# Mutations in a minibinder against a bacterial HTH arsR-type domain-containing protein

The binder covers a mostly helical surface of its target, a bacterial HTH arsR-type domain-containing protein. Segments near both ends of the target chain form a patch of leucine, valine, alanine and methionine, bordered by charged side chains.

Target sequence: MTDKPLSADELVEALKALANPVRMQIVEWLRDQEGEFAEYEPIADRTEVGVCISHLKAKSGLAQSTVSSYMSTLERAGLVHSTRVGKWTHFKLDEERMKAVADAVSGR

Starting binder, 79 residues: MSKEELAIELFLELMSLMSQFSEEHGDAAVDFFAEWLAASSEEERERLQKAFLEENPDVDPELFEKFVRLKEELREARS

The predicted pose of the binder on its target:
């Protein structure tokens, strides 16, 4: 439970970050990363750091720069967090942030 | 399904529908839907909606009504 609500600017930024079908698809994959990424051998503990960018690229079929740009957009909005393990960046969905955005919309 | 899980699922459905509108109507639709959802009063929401629909007469009215209904369902799930 956060001790302060999202600002209007934070809410708008999060909503815009989700307003892309492919970014939404990535978010939905990250909500079930065990199931969605079962075919990819994890490089690090996904419960700690999330999914490796190479697996996001492979599953999405997108160019590396496109995946990086989409993940940067989601991270800037606070919806994912990045952690570098070795040479590979991993991304984990911020479930509490997702709930906070949904709560903010529901309250309006 | 818990109230929290229902709210997240409704929210994701709402965002999925917003993404469909943005793909069909461009970045201006993204700005509208984000501002509409973030509006703090019904008066502001009605003003934004009227302006958007006047500028975008080709918006599918049944799909837009579904978007408005999903937002209300999300609000109800909160309580």
């Amino acid at each position: 439970m956060t001790d302060k609500p999202l600002s209007a600017d934070e809410l708008v930024e999060a909503l815009k970050a989700l307003a892309n079908p492919v970014r939404m698809q990535i978010v939905e994959w990250l909500r079930d990363q065990e199931g969605e990424f079962a075919e990819y051998e994890p490089i690090a503990d996904r419960t700690e750091v999330g999914v490796c960018i190479s697996h996001l690229k492979a599953k999405s079929g997108l160019a590396q720069s496109t995946v990086s740009s989409y993940m940067s957009t989601l991270e800037r909005a606070g919806l994912v967090h990045s952690t570098r393990v070795g040479k590979w960046t991993h991304f984990k969905l911020d479930e509490e942030r997702m709930k906070a955005v949904a709560d903010a919309v529901s309250g309006r | 399904m818990s109230k929290e899980e229902l709210a997240i699922e409704l929210f994701l459905e709402l965002m999925s529908l917003m993404s469909q509108f943005s793909e069909e109507h461009g970045d201006a639709a993204v700005d509208f839907f984000a501002e509409w959802l973030a509006a703090s009063s019904e008066e502001e929401r009605e003003r934004l909606q009227k302006a958007f629909l006047e500028e975008n007469p080709d918006v599918d009215p049944e799909l837009f009504e579904k978007f408005v209904r999903l937002k209300e369902e999300l609000r109800e799930a909160r309580s």

Binder helix 1 runs across the patch from target Lys99 to Pro21, helix 2 covers target Leu11, Leu15 and Lys16, and helix 4 meets the target's C-terminal end. All structures and outcomes come from computer prediction, with nothing measured in a laboratory. Each mutant is made from, and compared with, the working design, meaning the best binder so far.

## 1. Binder Leu37

Phenylalanine is put in place of Leu37, which rests against target Leu15. The mutation is predicted to be deleterious and is dropped. The ring keeps that contact and reaches target Val105, but binder Lys71 stops packing there, suggesting that the added bulk displaces helix 4.

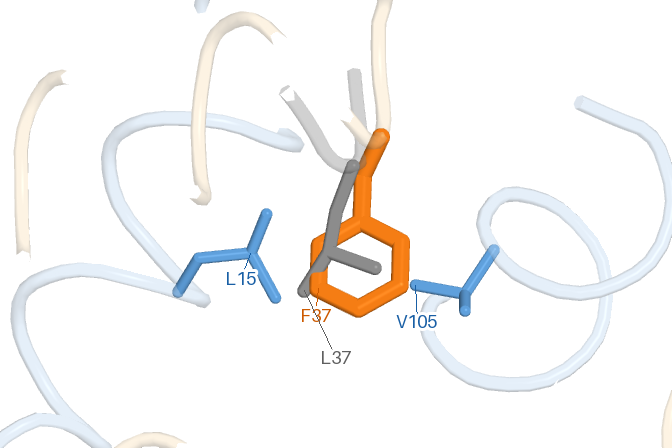
Phenylalanine (orange) in place of Leu37 (gray), with target Leu15 and Val105 (blue). Dashes in these pictures mark polar contacts in a single prediction; the description keeps to bonds found in a majority of the models.

## 2. Binder Ser22 and Arg78

This mutant has alanine in place of Ser22 and lysine in place of Arg78. The serine hydrogen-bonds to the target backbone at Ala19; the arginine does so at Asp103 and touches target Ser106 and Gly107. Predicted affinity rises, and both mutations enter the working design. The alanine lies against target Ala19, while the lysine forms a salt bridge with target Asp103 despite the target's nearby Lys99. Either contact could explain the gain.

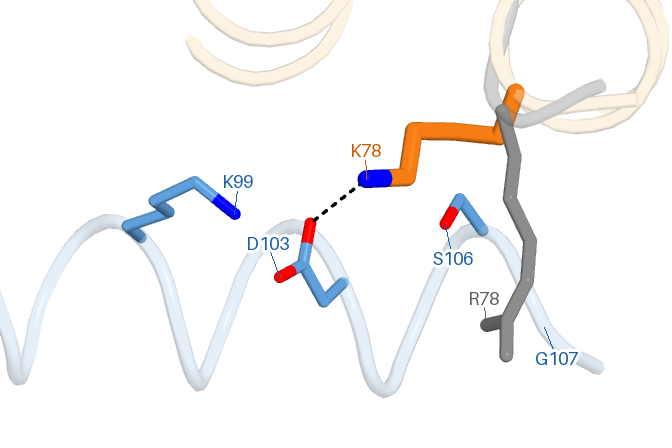
Lysine in place of Arg78, with target Lys99, Asp103, Ser106 and Gly107.

## 3. Binder Leu12 and Lys71

Arginine stands in place of Leu12, which contacts target Arg31, and methionine in place of Lys71, which hydrogen-bonds to the target backbone at Val105 and Arg108. By the model, the mutant is far less likely to bind, and it is discarded. Its placement is too uncertain to read contacts from; repulsion between arginines and lost hydrogen bonds are both plausible causes.

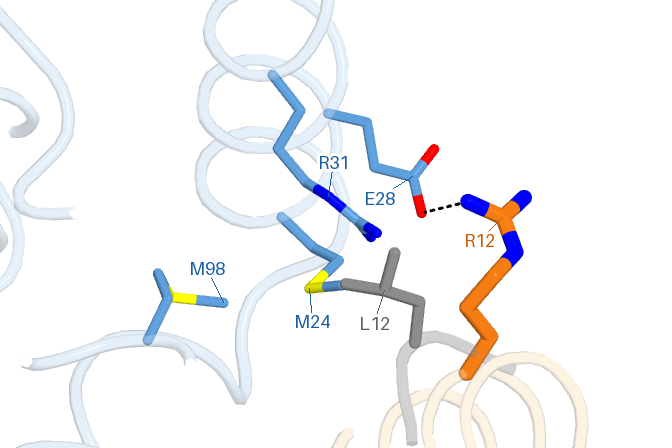
Arginine in place of Leu12, with target Met24, Glu28, Arg31 and Met98.

## 4. Binder Glu9 and Ala39

Methionine goes in place of Glu9, the salt-bridge partner of target Arg31, and leucine in place of Ala39, a loop residue grazing target Arg108. The pair is predicted to be neutral and is not kept. The leucine remains peripheral. The bridge disappears, as does one between binder Glu4 and target Lys99, so neither seems essential.

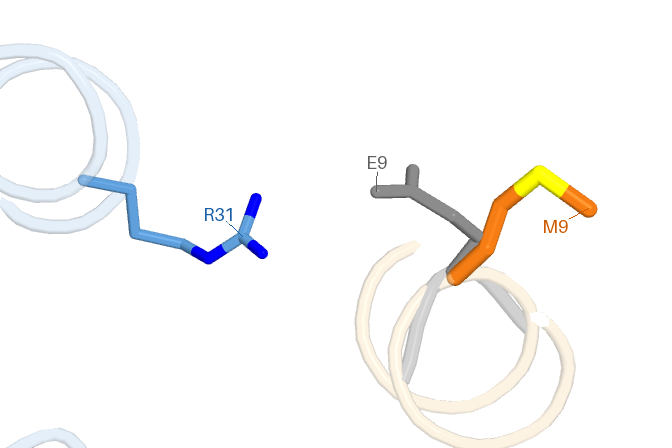
Methionine in place of Glu9, with target Arg31.

## 5. Binder Ser19 and Arg75

The mutations are methionine in place of Ser19, which sits against target Ala19, Asn20 and Pro21, and leucine in place of Arg75, which skims target Ser106. Predicted affinity falls sharply, so both are dropped. Methionine additionally reaches target Met24, but binder Met18, Val30 and Lys71 lose contacts. The long side chain may wedge the surfaces apart, although its effect is not isolated.

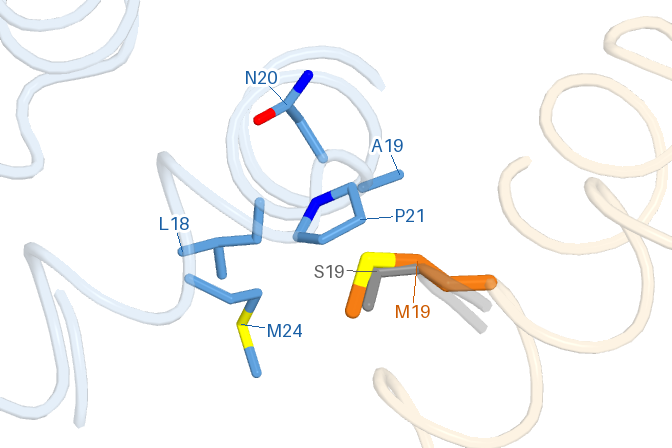
Methionine in place of Ser19, with target Leu18 through Pro21 and Met24.

## 6. Binder Ser19

Alanine is tried in place of Ser19, facing target Ala19, Asn20 and Pro21. The mutant is expected to be a stronger binder and becomes the working design. Those contacts persist, and binder Met18 gains target Leu18. Alanine probably suits this close approach because it is small, favors helices and has no hydroxyl to bury.

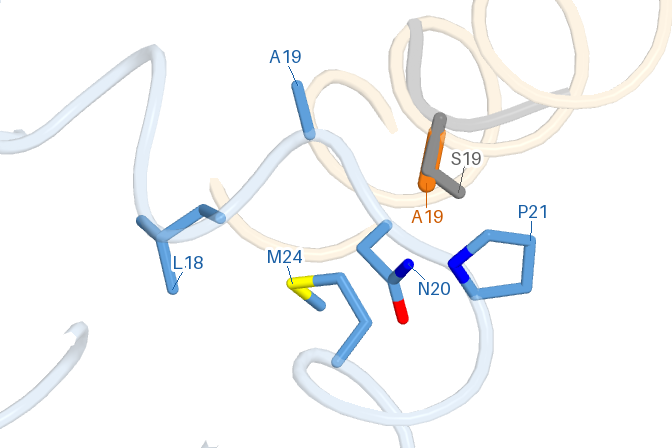
Alanine in place of Ser19, with target Leu18 through Pro21 and Met24.

## 7. Binder Leu37

The updated design receives phenylalanine in place of Leu37, beside target Leu15. A much weaker binder is expected, and leucine stays. The ring again reaches target Val105, while binder Ala38 loses hold of target Leu11 and Arg108, as though helix 2 were pushed aside.

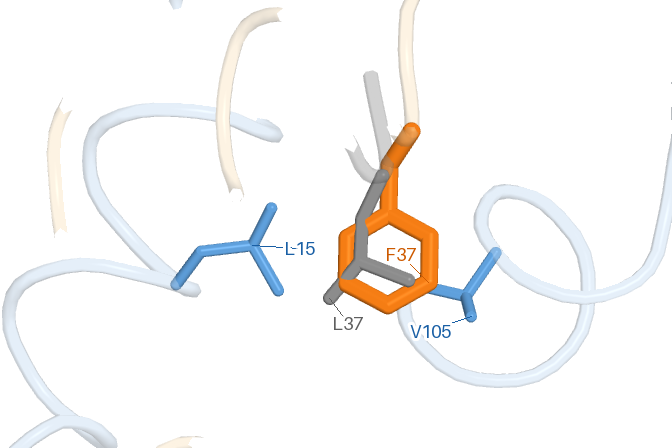
Phenylalanine in place of Leu37, with target Leu15 and Val105.

## 8. Binder Ser16 and Leu37

Arginine in place of Ser16, which hardly reaches target Met24 and Glu28, accompanies phenylalanine in place of Leu37, on target Leu15. Predicted affinity falls, and neither is kept. The ring adds target Val105, and the arginine forms a salt bridge with target Glu28. The loss is smaller than with phenylalanine alone, suggesting that arginine partly compensates.

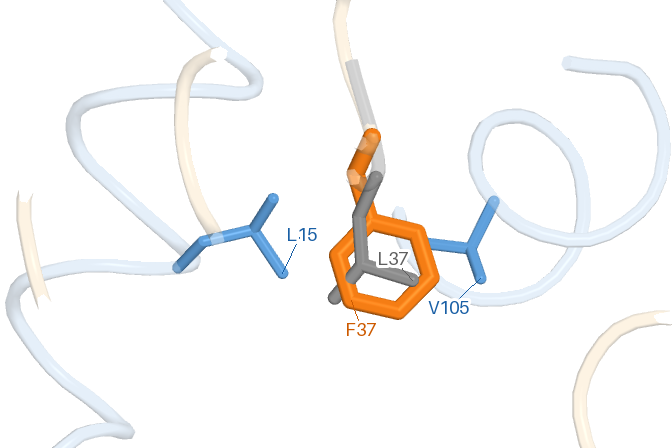
Phenylalanine in place of Leu37, with target Leu15 and Val105.

## 9. Binder Ser40

Glutamate goes in place of Ser40, a loop residue without a consistent target partner. Predicted affinity is about unchanged, and serine stays. A salt bridge forms with target Arg108, but surrounding water may leave it little value.

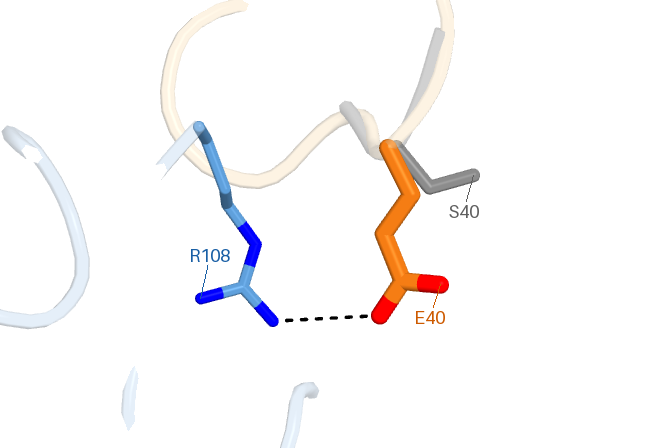
Glutamate in place of Ser40, with target Arg108.

## 10. Binder Glu4, Leu37 and Arg75

This mutant combines glycine in place of Glu4, phenylalanine in place of Leu37 and glutamine in place of Arg75. On the target, the originals respectively graze Lys99, contact Leu15 and skim Ser106. The set is predicted to be strongly deleterious and is discarded. Glutamine settles against target Ser106 and phenylalanine reaches target Val105, but binder Ala38 and Arg45 lose contacts. Crowding by the ring and helix loosening by glycine may both contribute.

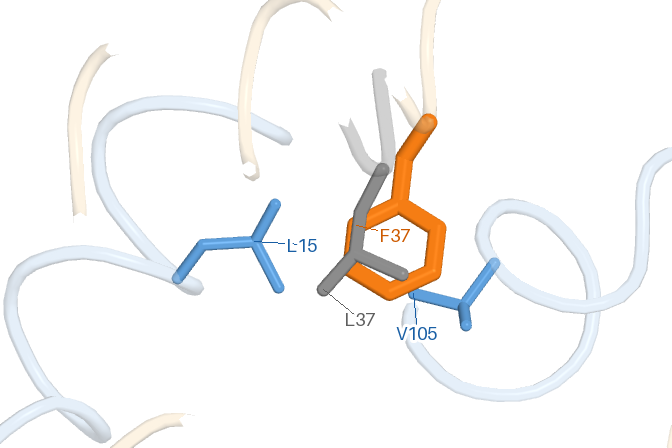
Phenylalanine in place of Leu37, with target Leu15 and Val105.

## 11. Binder Glu4, Leu37 and Lys78

Lysine in place of Glu4 joins tyrosine in place of Leu37 and arginine in place of Lys78. On the target, the originals respectively brush Lys99, touch Leu15 and pair with Asp103. The model finds binding far less likely, so the working design stands. Arginine preserves the salt bridge, and the new lysine finds no partner. Tyrosine reaches target Val105 as binder Ala38 detaches, again suggesting aromatic crowding, though the effects cannot be separated.

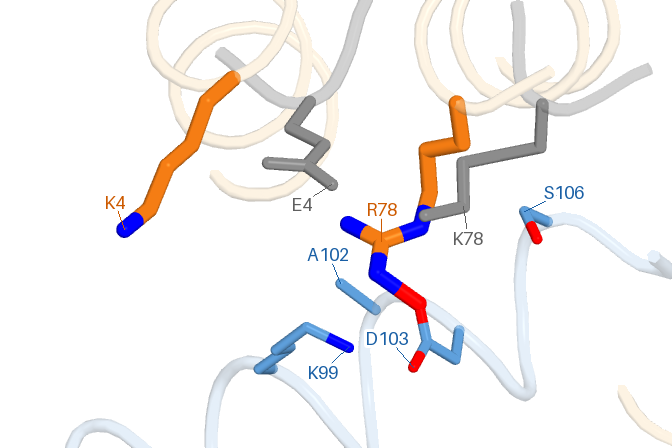
Arginine in place of Lys78 and lysine in place of Glu4, with target Lys99, Ala102, Asp103 and Ser106.

## 12. Binder Ala19, Glu23 and Ala38

Here the binder has valine in place of Ala19, alanine in place of Glu23 and valine in place of Ala38. The first two originals meet the target around Pro21, and the third touches target Leu11 and Arg108. A weaker binder is expected, and none is retained. Binder Val38 adds target Val12, but position 23 disengages and binder Met18 loses target Leu15 and Leu18. Branched valine may fit these close helical positions poorly.

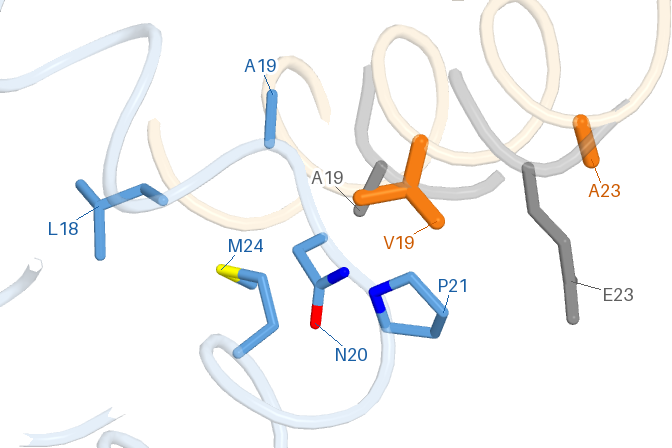
Valine in place of binder Ala19 and alanine in place of Glu23, with target Leu18 through Pro21 and Met24.

## 13. Binder Leu12, Ser16 and Glu72

Histidine in place of Leu12 comes with arginine in place of Ser16 and lysine in place of Glu72. The leucine contacts target Arg31, the serine grazes target Met24 and Glu28, and the glutamate has no regular partner. The combination is predicted to be beneficial, and all three are carried forward. Histidine lies against target Met24 and Arg31 and hydrogen-bonds to target Glu28, with which the new arginine forms a salt bridge. The lysine stays off the interface. Engaging this acidic residue probably helps, but no single mutation can be credited.

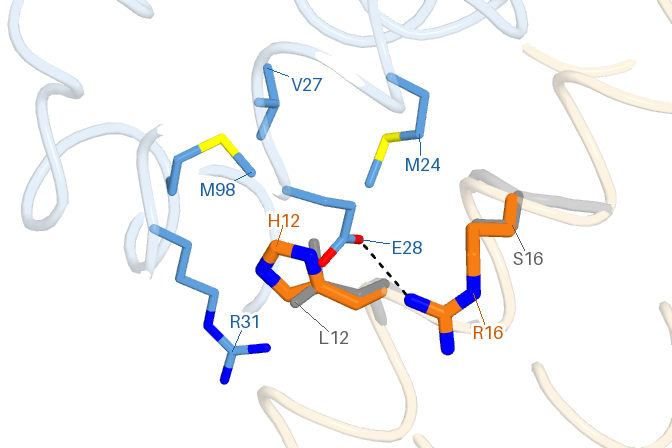
Histidine in place of Leu12 and arginine in place of Ser16, with target Met24, Glu28 and Arg31.

## 14. Binder Ala19 and Ala22

The binder receives serine in place of Ala19 and arginine in place of Ala22; both alanines rest on the target's loop at its own Ala19. Predicted affinity drops steeply, so the alanines stay. Hydrogen bonds to the target backbone replace their packing, and binder Glu23 leaves target Pro21. Close nonpolar contact apparently serves this loop better.

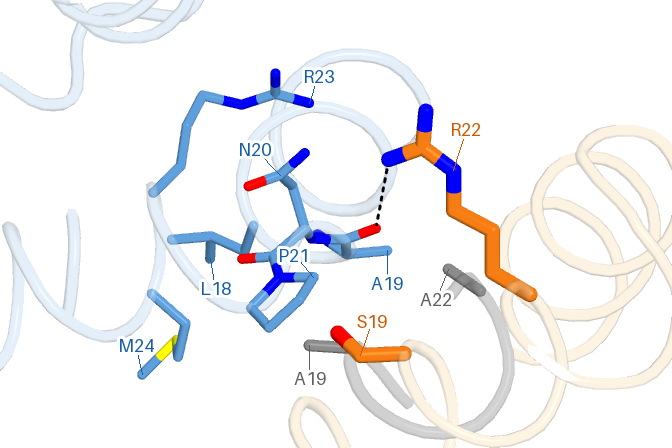
Serine in place of binder Ala19 and arginine in place of Ala22, with target Leu18 through Pro21, Arg23 and Met24.

## 15. Binder Leu37

Methionine is put in place of Leu37, the neighbor of target Leu15. By the model, this mutant is less likely to bind, and it is dropped. Methionine also reaches target Val105, while binder Arg75 loses target Arg108. Leucine's compact shape seems to matter more than extra reach.

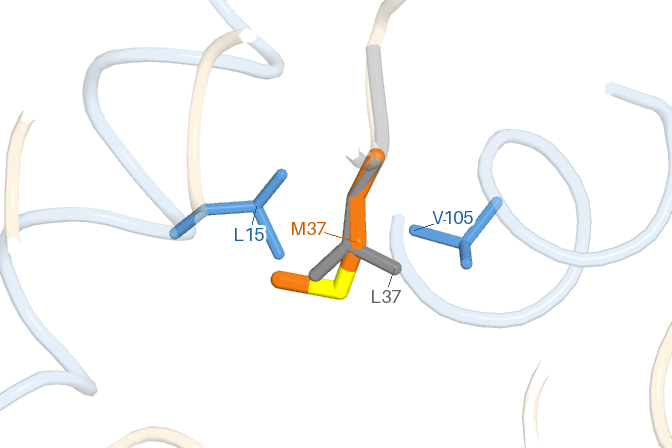
Methionine in place of Leu37, with target Leu15 and Val105.

## 16. Binder Glu23, Asp31 and Leu74

The mutations are aspartate in place of Glu23, proline in place of Asp31 and lysine in place of Leu74. On the target, the originals respectively touch Pro21, pair with Lys16, and cover Val105 and Ser106. A far weaker binder is expected, and the set is discarded. Aspartate keeps its contact, proline removes the salt bridge, and lysine trades packing for a hydrogen bond to target Ser106. Either loss could matter, and proline may also distort helix 2.

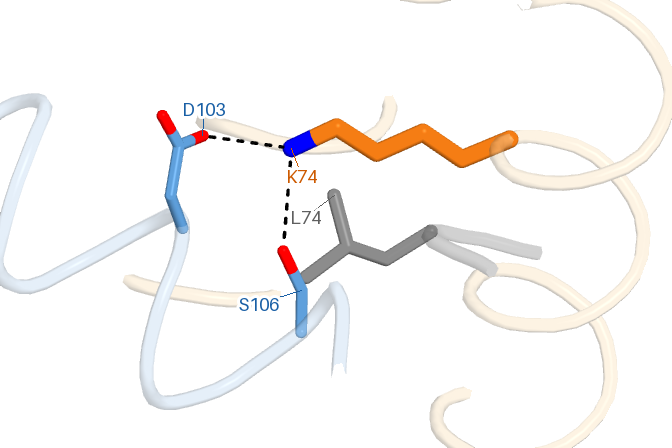
Lysine in place of Leu74, with target Asp103 and Ser106 and the old binder superimposed on the new pose.

## 17. Binder Glu4, Met18 and Lys71

This mutant has aspartate in place of Glu4, glutamate in place of Met18 and proline in place of Lys71. On the target, the originals respectively pair with Lys99, cover Leu15, Leu18 and Ala19, and hydrogen-bond to Val105 and Arg108. Predicted affinity falls, leaving the working design unchanged. The salt bridge, the hydrogen bonds and the contact with target Leu18 vanish. A charge on the nonpolar patch and a proline within helix 4 are both plausible liabilities.

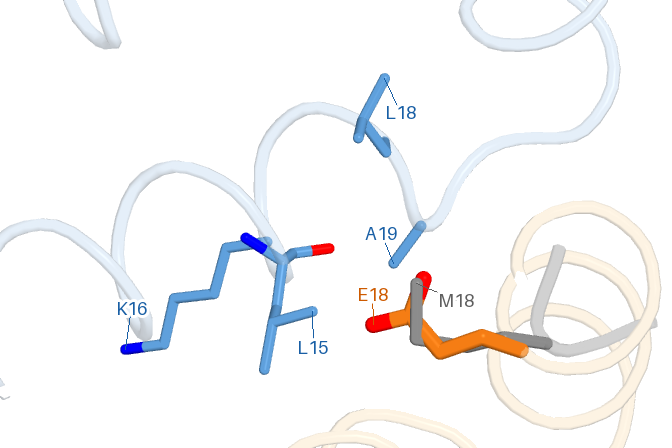
Glutamate in place of Met18, with target Leu15, Lys16, Leu18 and Ala19.

## The final design and what the target favors

The best design is mutant 13, which differs from the start by His12, Arg16, Ala19, Ala22, Lys72 and Lys78. It is expected to be a much stronger binder than the starting design, and its interface is predicted with confidence.

Final sequence: MSKEELAIELFHELMRLMAQFAEEHGDAAVDFFAEWLAASSEEERERLQKAFLEENPDVDPELFEKFVRLKKELREAKS

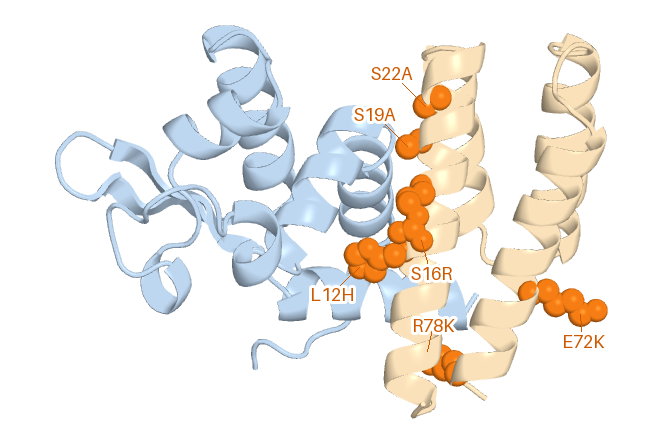
The final complex, with the target pale blue, the binder pale orange and side chains that differ from the start as orange spheres.

The predictions favor a nonpolar center, with binder Phe11, Met15, Met18, Leu37 and Leu74 covering target Leu15, Leu18 and Val105, although Phe11 and Met15 are never varied. Leucine is preferred at binder position 37, and alanine at 19 and 22, where helix 1 meets the target loop.

Around this center, largely on evidence from combined mutations, they favor polar partners: binder His12 and Arg16 for target Glu28, binder Asp31 for target Lys16, and binder Lys71 and Lys78 for the target's C-terminal end. Outlying salt bridges from binder positions 9 and 40 appear to add little.

The predictions disfavor aromatic or longer side chains at binder position 37 and, less certainly, bulk at 19 or 22, arginine at 12, charge at 18 or 74, and proline within the contacting helices.